Interviewer: How does a nanobody grip a surface where small hydrophobic side chains and an aromatic ring lie among charged groups? The target is a ferrous iron transporter FeoA-like domain-containing protein from Planctomycetota.

Target sequence: MMDRTLQSSFSTTGKSQMEKTNTKTLDKIQAGTAVRIAAIEAGRGLKNRLAAMGLLADVDIRVVRNDGAGQIIISVKSSKIILGRGMSHKVFVVEI

Starting nanobody: QVQLVESGGGLVQAGGSLRLSCAASGYVFFIAVMGWFRQAPGKEREGVAAMNMVIGRPLYADSVKGRFTISRDKGKNTVYLQMDSLKPEDTATYYCAAPYVTRDGEDSQQWGQGTQVTVSS

Modelled complex:
């Protein structure tokens, strides 16, 4: 399983080529950005742990802190959660 | 493999309406975008509308804004294209499309077989 960032855009000028939505892994999202979880590429155990913290598909979260080298801090329904890079790399999101 | 099945094409008089559907089935991790392209004989294939399946945000070609509406049923991996105020210029084969990433990391695009829309004057 290789993580892939899907990028897409749709031309507004009529020169149309449907491109992929700009889906990224959570570890790449800048602080201050709101995103929606598209999918989590993880085994059942990790998915269950993330879901228990409120992290599952269709949930909106905001990245509070991301220095790019370490942990990421996110906000989920006013609660702050600290995720390591190994976990955040498995969470696919779309910027809202 | 994911399969896209379009339906709802047909013959309609100018000013009329049609509703297209496209359902995705088969094995896929997730579908982030689904949308519609069209191709008239002798012309290049062009984008018509796209739906971000995660956040529900539509995108339209300028030529169809205000006349066409894309919507989704997220639980069914299905998009719809409501086409109102149809013009003869809208006559084309309409294709559903969804991007995906292969195991080798290549970006790819799954296409439906197409459905014919013919708008008579």
């Amino acid at each position: 399983m290789m993580d892939r960032t899907l990028q897409s855009s749709f031309s507004t000028t009529g020169k149309s080529q449907m491109e992929k939505t700009n889906t990224k892994t959570l570890d790449k999202i800048q602080a201050g950005t709101a995103v929606r979880i598209a999918a989590i590429e993880a085994g059942r155990g990790l998915k269950n742990r993330l879901a228990a913290m409120g992290l599952l598909a269709d949930v909106d979260i905001r990245v509070v802190r991301n220095d790019g080298a370490g942990q990421i801090i996110i906000s989920v329904k006013s609660s702050k959660i600290i995720l390591g890079r190994g976990m955040s790399h498995k969470v696919f999101v779309v910027e809202i | 493999q994911v399969q896209l099945v379009e339906s709802g094409g047909g013959l309609v008089q100018a000013g009329g309406s049609l509703r297209l559907s496209c359902a995705a089935s088969g094995y896929v991790f997730f579908i982030a975008v689904m949308g519609w392209f069209r191709q008239a004989p002798g012309k290049e294939r062009e984008g018509v509308a796209a739906m971000n399946m995660v956040i529900g945000r539509p995108l339209y070609a300028d030529s169809v804004k205000g006349r066409f509406t894309i919507s989704r049923d997220k639980g069914k991996n299905t998009v719809y294209l409501q086409m109102d105020s149809l013009k003869p210029e809208d006559t084309a084969t309409y294709y559903c499309a969804a991007p995906y990433v292969t195991r080798d990391g290549e970006d790819s695009q799954q296409w439906g077989q197409g459905t014919q829309v013919t708008v008579s004057s």

Designer: It has to cover the nonpolar patches without stranding the charges. Initially, binder F29 and F30 in CDR1 lie against target A39 and F92, while V54 and I55 in CDR2 meet target R36 and V94. Numbering is sequential along each chain. Every structure and outcome here is computed, and none comes from an assay.

Interviewer: Changes are always in the binder, each mutant compared with the best design so far, the parent sequence. Is F30W/V54L/S108I predicted to improve on it?

Designer: No, a large step backward, with no reliable pose. F30 and V54 both touch target A38 in the parent, so enlarging them may crowd that strand. S108, in CDR3, has no steady partner.

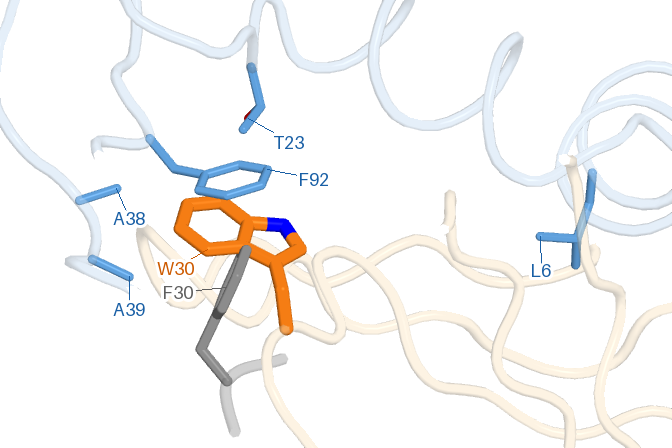
F30W near target A38, A39 and F92, with the old side chain gray, the new one orange and target residues blue. Dashes in these pictures mark polar contacts in a single prediction; only those that persist from model to model count as bonds in the text.

Interviewer: True or false: V33Y/I55L/G105L/D107Q would cost predicted binding.

Designer: False; it gains, and becomes the parent sequence. The pose shifts, Y33 keeps target T21, and L55 additionally reaches I96. In CDR3, previously idle positions engage: L105 rests against target E41 and F92, and Q107 hydrogen-bonds to the T23 backbone. That added surface plausibly helps, though the changes share the credit.

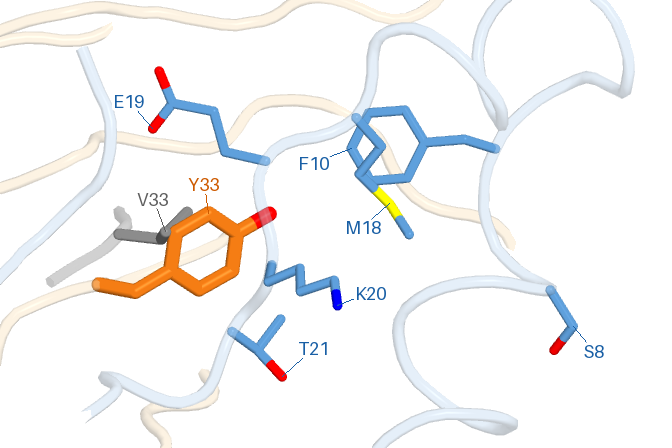
V33Y near target M18, E19 and T21.

Interviewer: Label Y33T/V54D as a predicted gain, loss or neutral.

Designer: A large loss, without a dependable pose. Y33 gives up its ring beside target T21. Aspartate at 54 might seem suited to target R36, but valine also covers A38 and V94, where burying charge is probably costly.

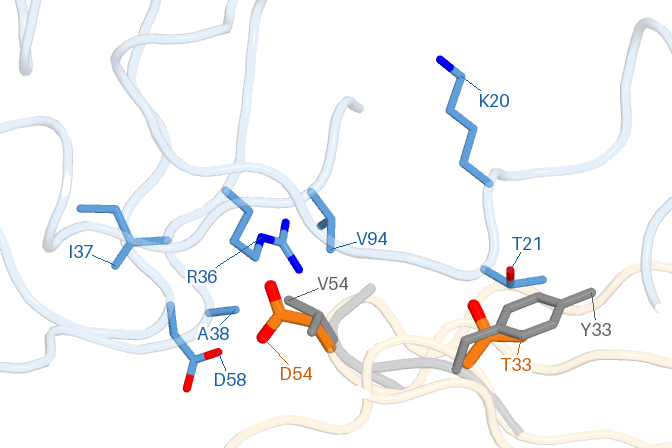
Y33T/V54D on the parent pose, near target T21, R36 and V94.

Interviewer: Does the model rate F30W/L55W/A97V/S108W an improvement?

Designer: No, it is far worse and finds no convincing placement. Tryptophans may be too bulky where F30 meets target A38 and L55 meets V94. A97 and S108 offer little contact to lose.

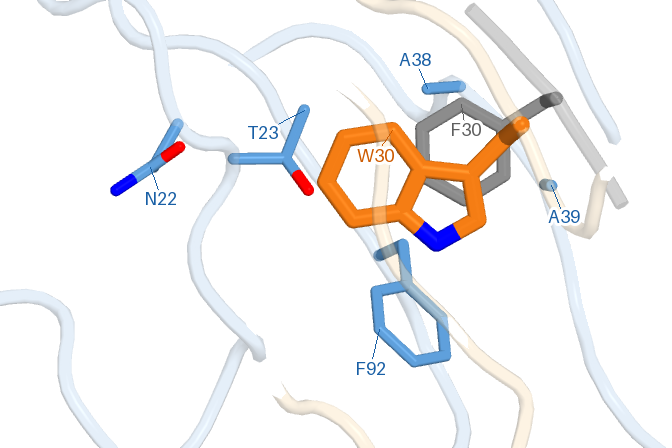
F30W on the parent pose, near target T23, A38 and F92.

Interviewer: True or false: F30V/Y33D/N52H would weaken computed binding.

Designer: True, severely, and the pose becomes uncertain. The rings facing target F92 and T21 both go, one replaced by a charge. N52 only grazes target V94, and histidine's own effect is hidden here.

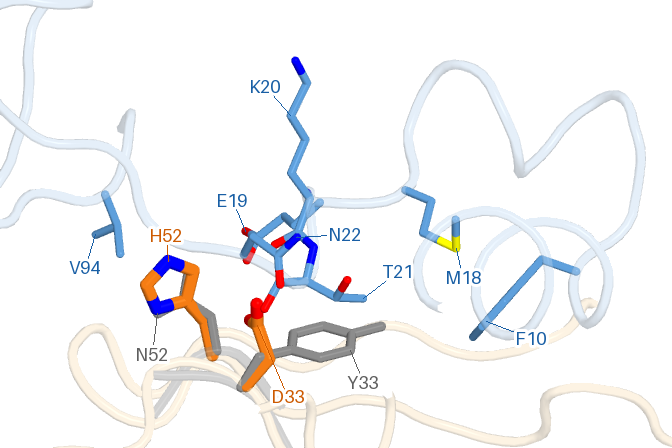
Y33D/N52H on the parent pose, near target T21 and V94.

Interviewer: Predicted gain, loss or neutral for Y33H/L55W/V101H/Q109W?

Designer: A heavy loss, with no settled arrangement. V101 lies against target F92 and L55 against V94, so larger rings may disturb both fits. Y33's contact with target T21 is also at stake; Q109 contributes little.

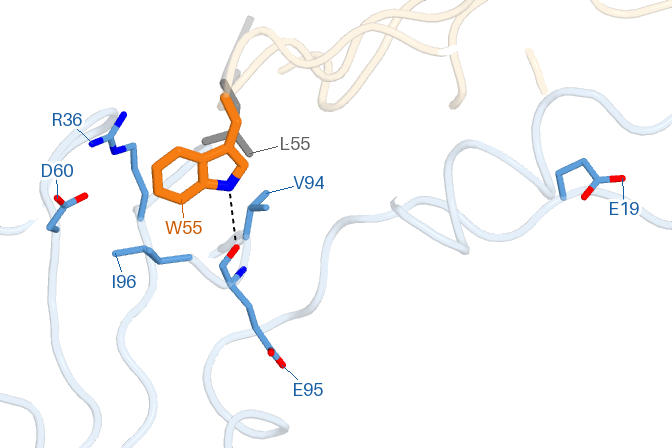
L55W near target R36, V94 and I96.

Interviewer: Is F30Q/V54W expected to beat the parent sequence?

Designer: No, it falls far behind and docks unreliably. Around target A38, one hydrophobic contact turns polar and another becomes much bulkier; either could be responsible.

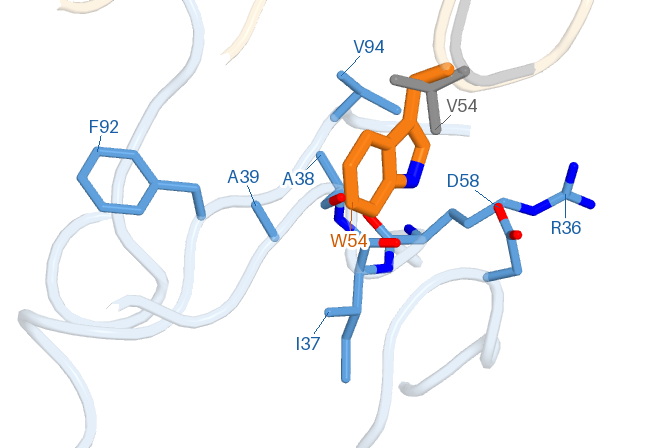
V54W on the parent pose, near target R36, A38 and V94.

Interviewer: True or false: L55D/R57F/L59V/P99K would sacrifice predicted binding.

Designer: True, a great deal, leaving no trustworthy pose. Charges replace nonpolar residues facing target V94 and L6, probably at a desolvation cost. L59, which touches target F10, shortens, while R57 is peripheral.

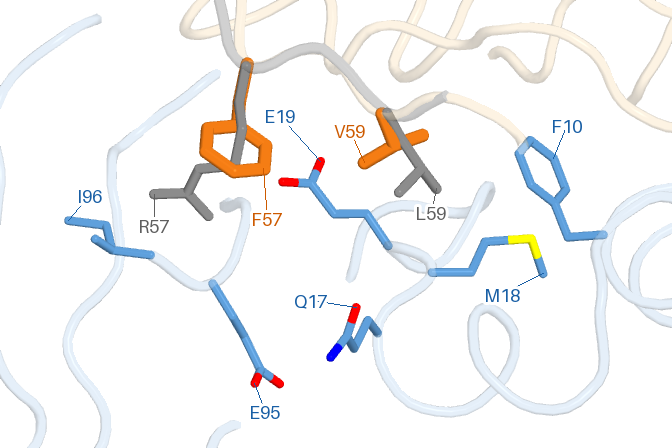
L59V/R57F on the parent pose, near target F10, E19 and I96.

Interviewer: How would you label the prediction for R57Y/L59Y?

Designer: A large loss, with no clear docking. Tyrosine may fit against target F10 less well than leucine. R57 only brushes target E19 and E95, but its positive charge might matter there.

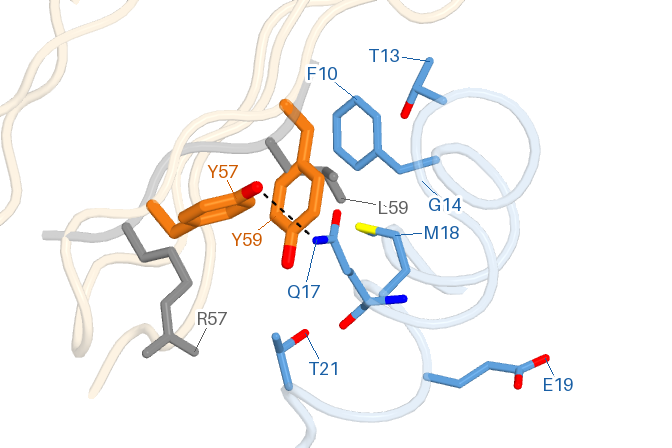
L59Y/R57Y near target F10, M18 and E19.

Interviewer: Is F29K/F30Y/Y33A/L59T a predicted improvement?

Designer: No, a major setback without a credible pose. Lysine could complement target E41, but this mutant removes or makes more polar the side chains covering target F92, T21 and F10.

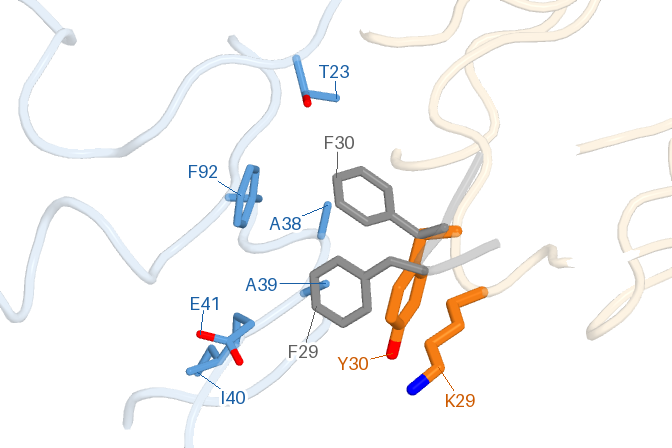
F30Y/F29K on the parent pose, near target A39, E41 and F92.

Interviewer: True or false: F30R/S108A would reduce modelled binding.

Designer: True, sharply; no pose is well supported. S108 has no lasting contact, so I suspect the arginine, which brings charge to nonpolar target A38, A39 and F92.

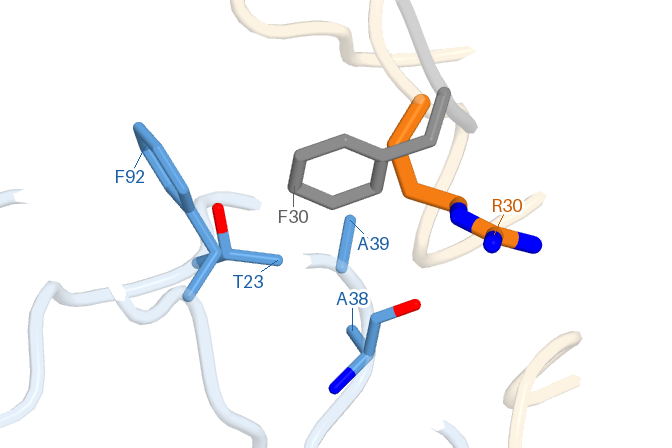
F30R on the parent pose, near target A38, A39 and F92.

Interviewer: Gain, loss or neutral in the model for F30P/N52D/L105F?

Designer: A steep loss, with placement unresolved. F30 and L105 both touch target F92, and proline may distort CDR1. N52D also puts charge near target V94.

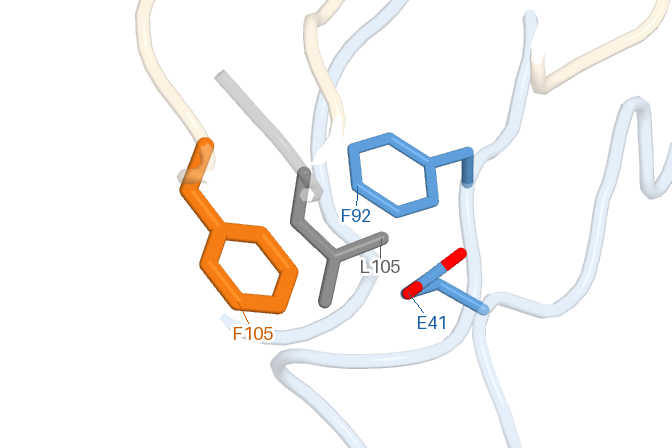
L105F near target E41 and F92.

Interviewer: Is F30I/P99L predicted to do better?

Designer: Yes, far better, and it becomes the parent sequence. I30 keeps target A38, A39 and F92 but releases T23, which binder V101 picks up. L99, in CDR3, keeps target L6 and trades T21 for M18. As the pose shifts, Y33 leaves target T21 to hydrogen-bond with E19, and L55's backbone bonds to R36. These aliphatic shapes seem to allow better seating, though neither is tested alone.

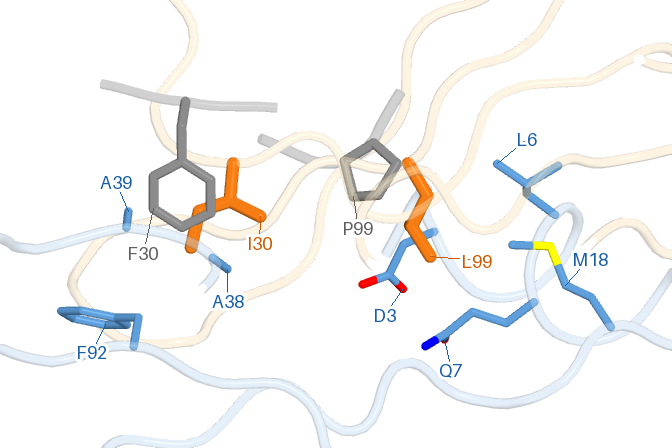
F30I/P99L near target L6, M18, A38 and F92.

Interviewer: True or false: V54T/L59F/R103L would cost predicted binding.

Designer: True, plainly. T54 keeps valine's contacts, and F59 reaches target L6 in a shifted pose. L103 adds target F92 but cannot keep arginine's salt bridge to E41, and Y33's bond to E19 disappears. The added packing apparently fails to compensate.

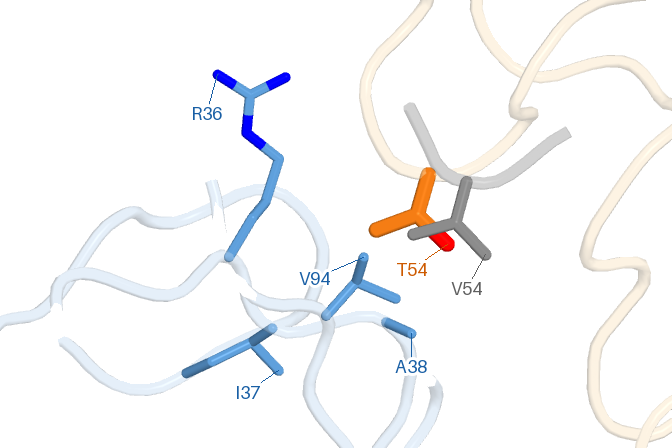
V54T near target R36, A38 and V94.

Interviewer: Label the computed effect of F29T/S108R.

Designer: A large loss. The smaller T29 keeps target E41 and F92 but misses A39, and R108 finds no steady partner. Binder R103 also loses its E41 salt bridge, suggesting that the phenylalanine may help organize this corner.

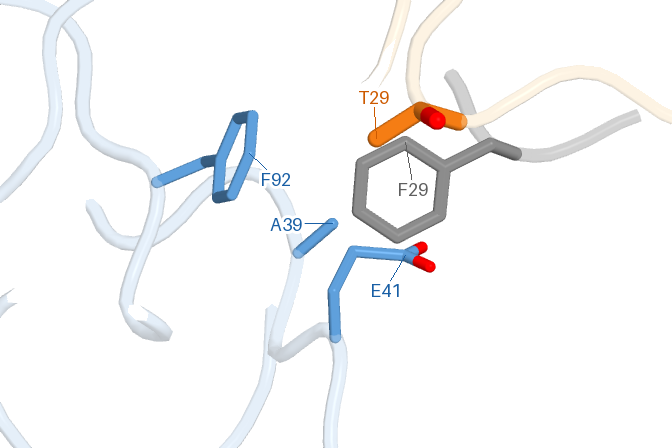
F29T near target A39, E41 and F92.

Interviewer: Does F29W/L55F come out ahead in the prediction?

Designer: No, far behind. Both larger rings keep their packing partners, but the pose moves, position 55 loses its backbone bond to target R36, and V54 leaves A38. Extra bulk may pry CDR2 away.

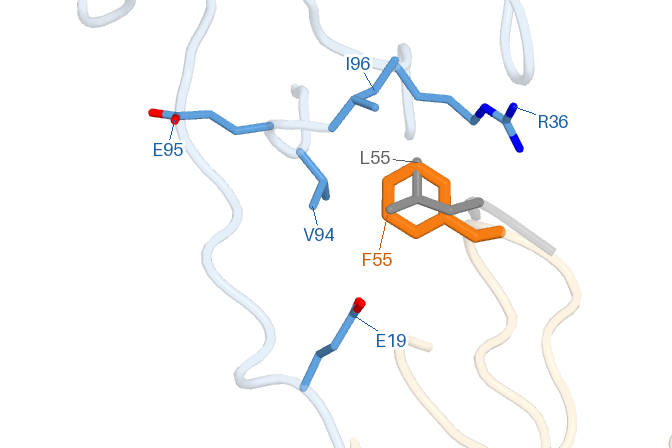
L55F near target R36, V94 and I96.

Interviewer: True or false: N52H/Y100F/Q109L would lower predicted binding.

Designer: False; it gains, giving a new parent sequence. H52 reaches target V94, where asparagine has no steady contact. L109 trades a hydrogen bond to the target L6 backbone for packing along K15; position 100 stays unengaged. In the shifted pose, framework F37 and E46 meet the target helix spanning S11 to K15. That may outweigh lost contacts, including Y33's bond to target E19.

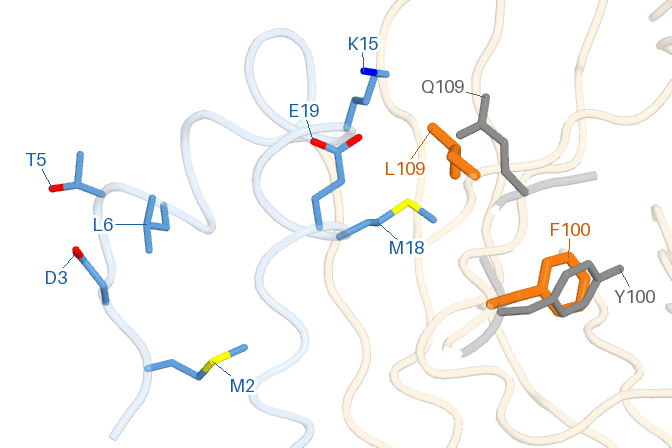
Q109L/Y100F near target L6, K15 and M18.

Interviewer: Predicted gain, loss or neutral for F29R/A97G/L105V/L109I?

Designer: A large loss, with no secure pose. F29 and L105 both cover target F92, so charging one and shortening the other probably weakens that patch. L109's fit along target K15 may suffer too, while A97 barely participates.

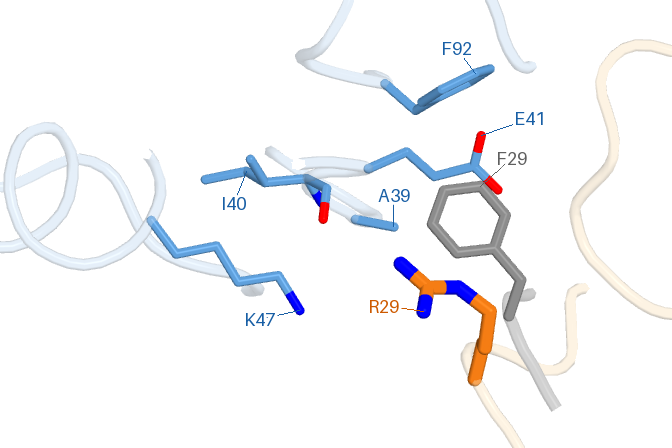
F29R near target A39, E41 and F92.

Interviewer: Is G35S/H52N expected to be an improvement?

Designer: No, a large step backward. Asparagine gives up target V94. Position 35 has no steady contact either way, yet the pose shifts, Y33 and F37 lose target M18, and F37 loses K15. This is consistent with histidine helping, but serine could also disturb the binder internally.

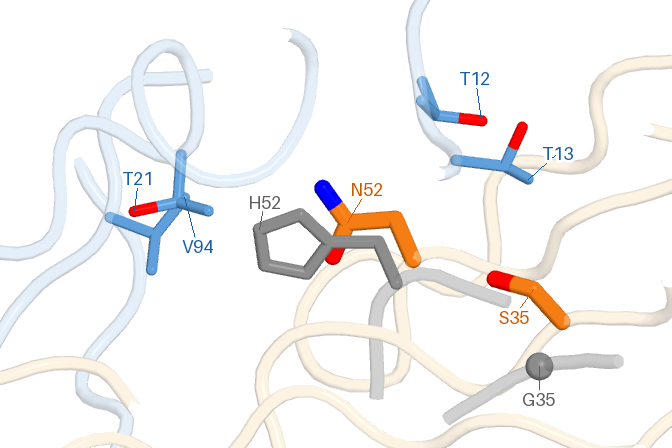
H52N/G35S near target T21 and V94.

Interviewer: Which design is best overall?

Designer: The one carrying F30I/V33Y/N52H/I55L/P99L/Y100F/G105L/D107Q/Q109L. It is predicted to bind far better than the start, with a confidently modelled interface.

Final sequence: QVQLVESGGGLVQAGGSLRLSCAASGYVFIIAYMGWFRQAPGKEREGVAAMHMVLGRPLYADSVKGRFTISRDKGKNTVYLQMDSLKPEDTATYYCAALFVTRDLEQSLQWGQGTQVTVSS

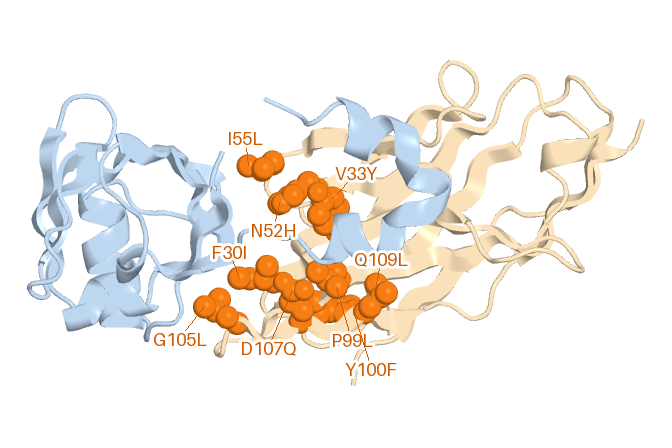
The final complex, with the target pale blue, the binder pale orange and side chains differing from the start as orange spheres.

Interviewer: What does this target want from a binder?

Designer: The predictions favor well-fitted hydrophobic side chains on its strands: binder F29, I30 and L105 around target F92, and H52, V54 and L55 around V94, with CDR2 backbone bonds to R36. Along the target's helical stretch, they favor Y33 and F37 against M18, L59 against F10, L99 by E19 and T21, and L109 along K15. Polar partners complete the interface: binder R103 with target E41, K74 with D58, and Q107 with E19 and T21.

They disfavor charge at binder positions 29, 30, 33, 54 and 55, larger rings at 29, 30, 54 and 55, and giving up the E41 salt bridge. Every mutant combines changes, so these preferences remain inferences about individual positions.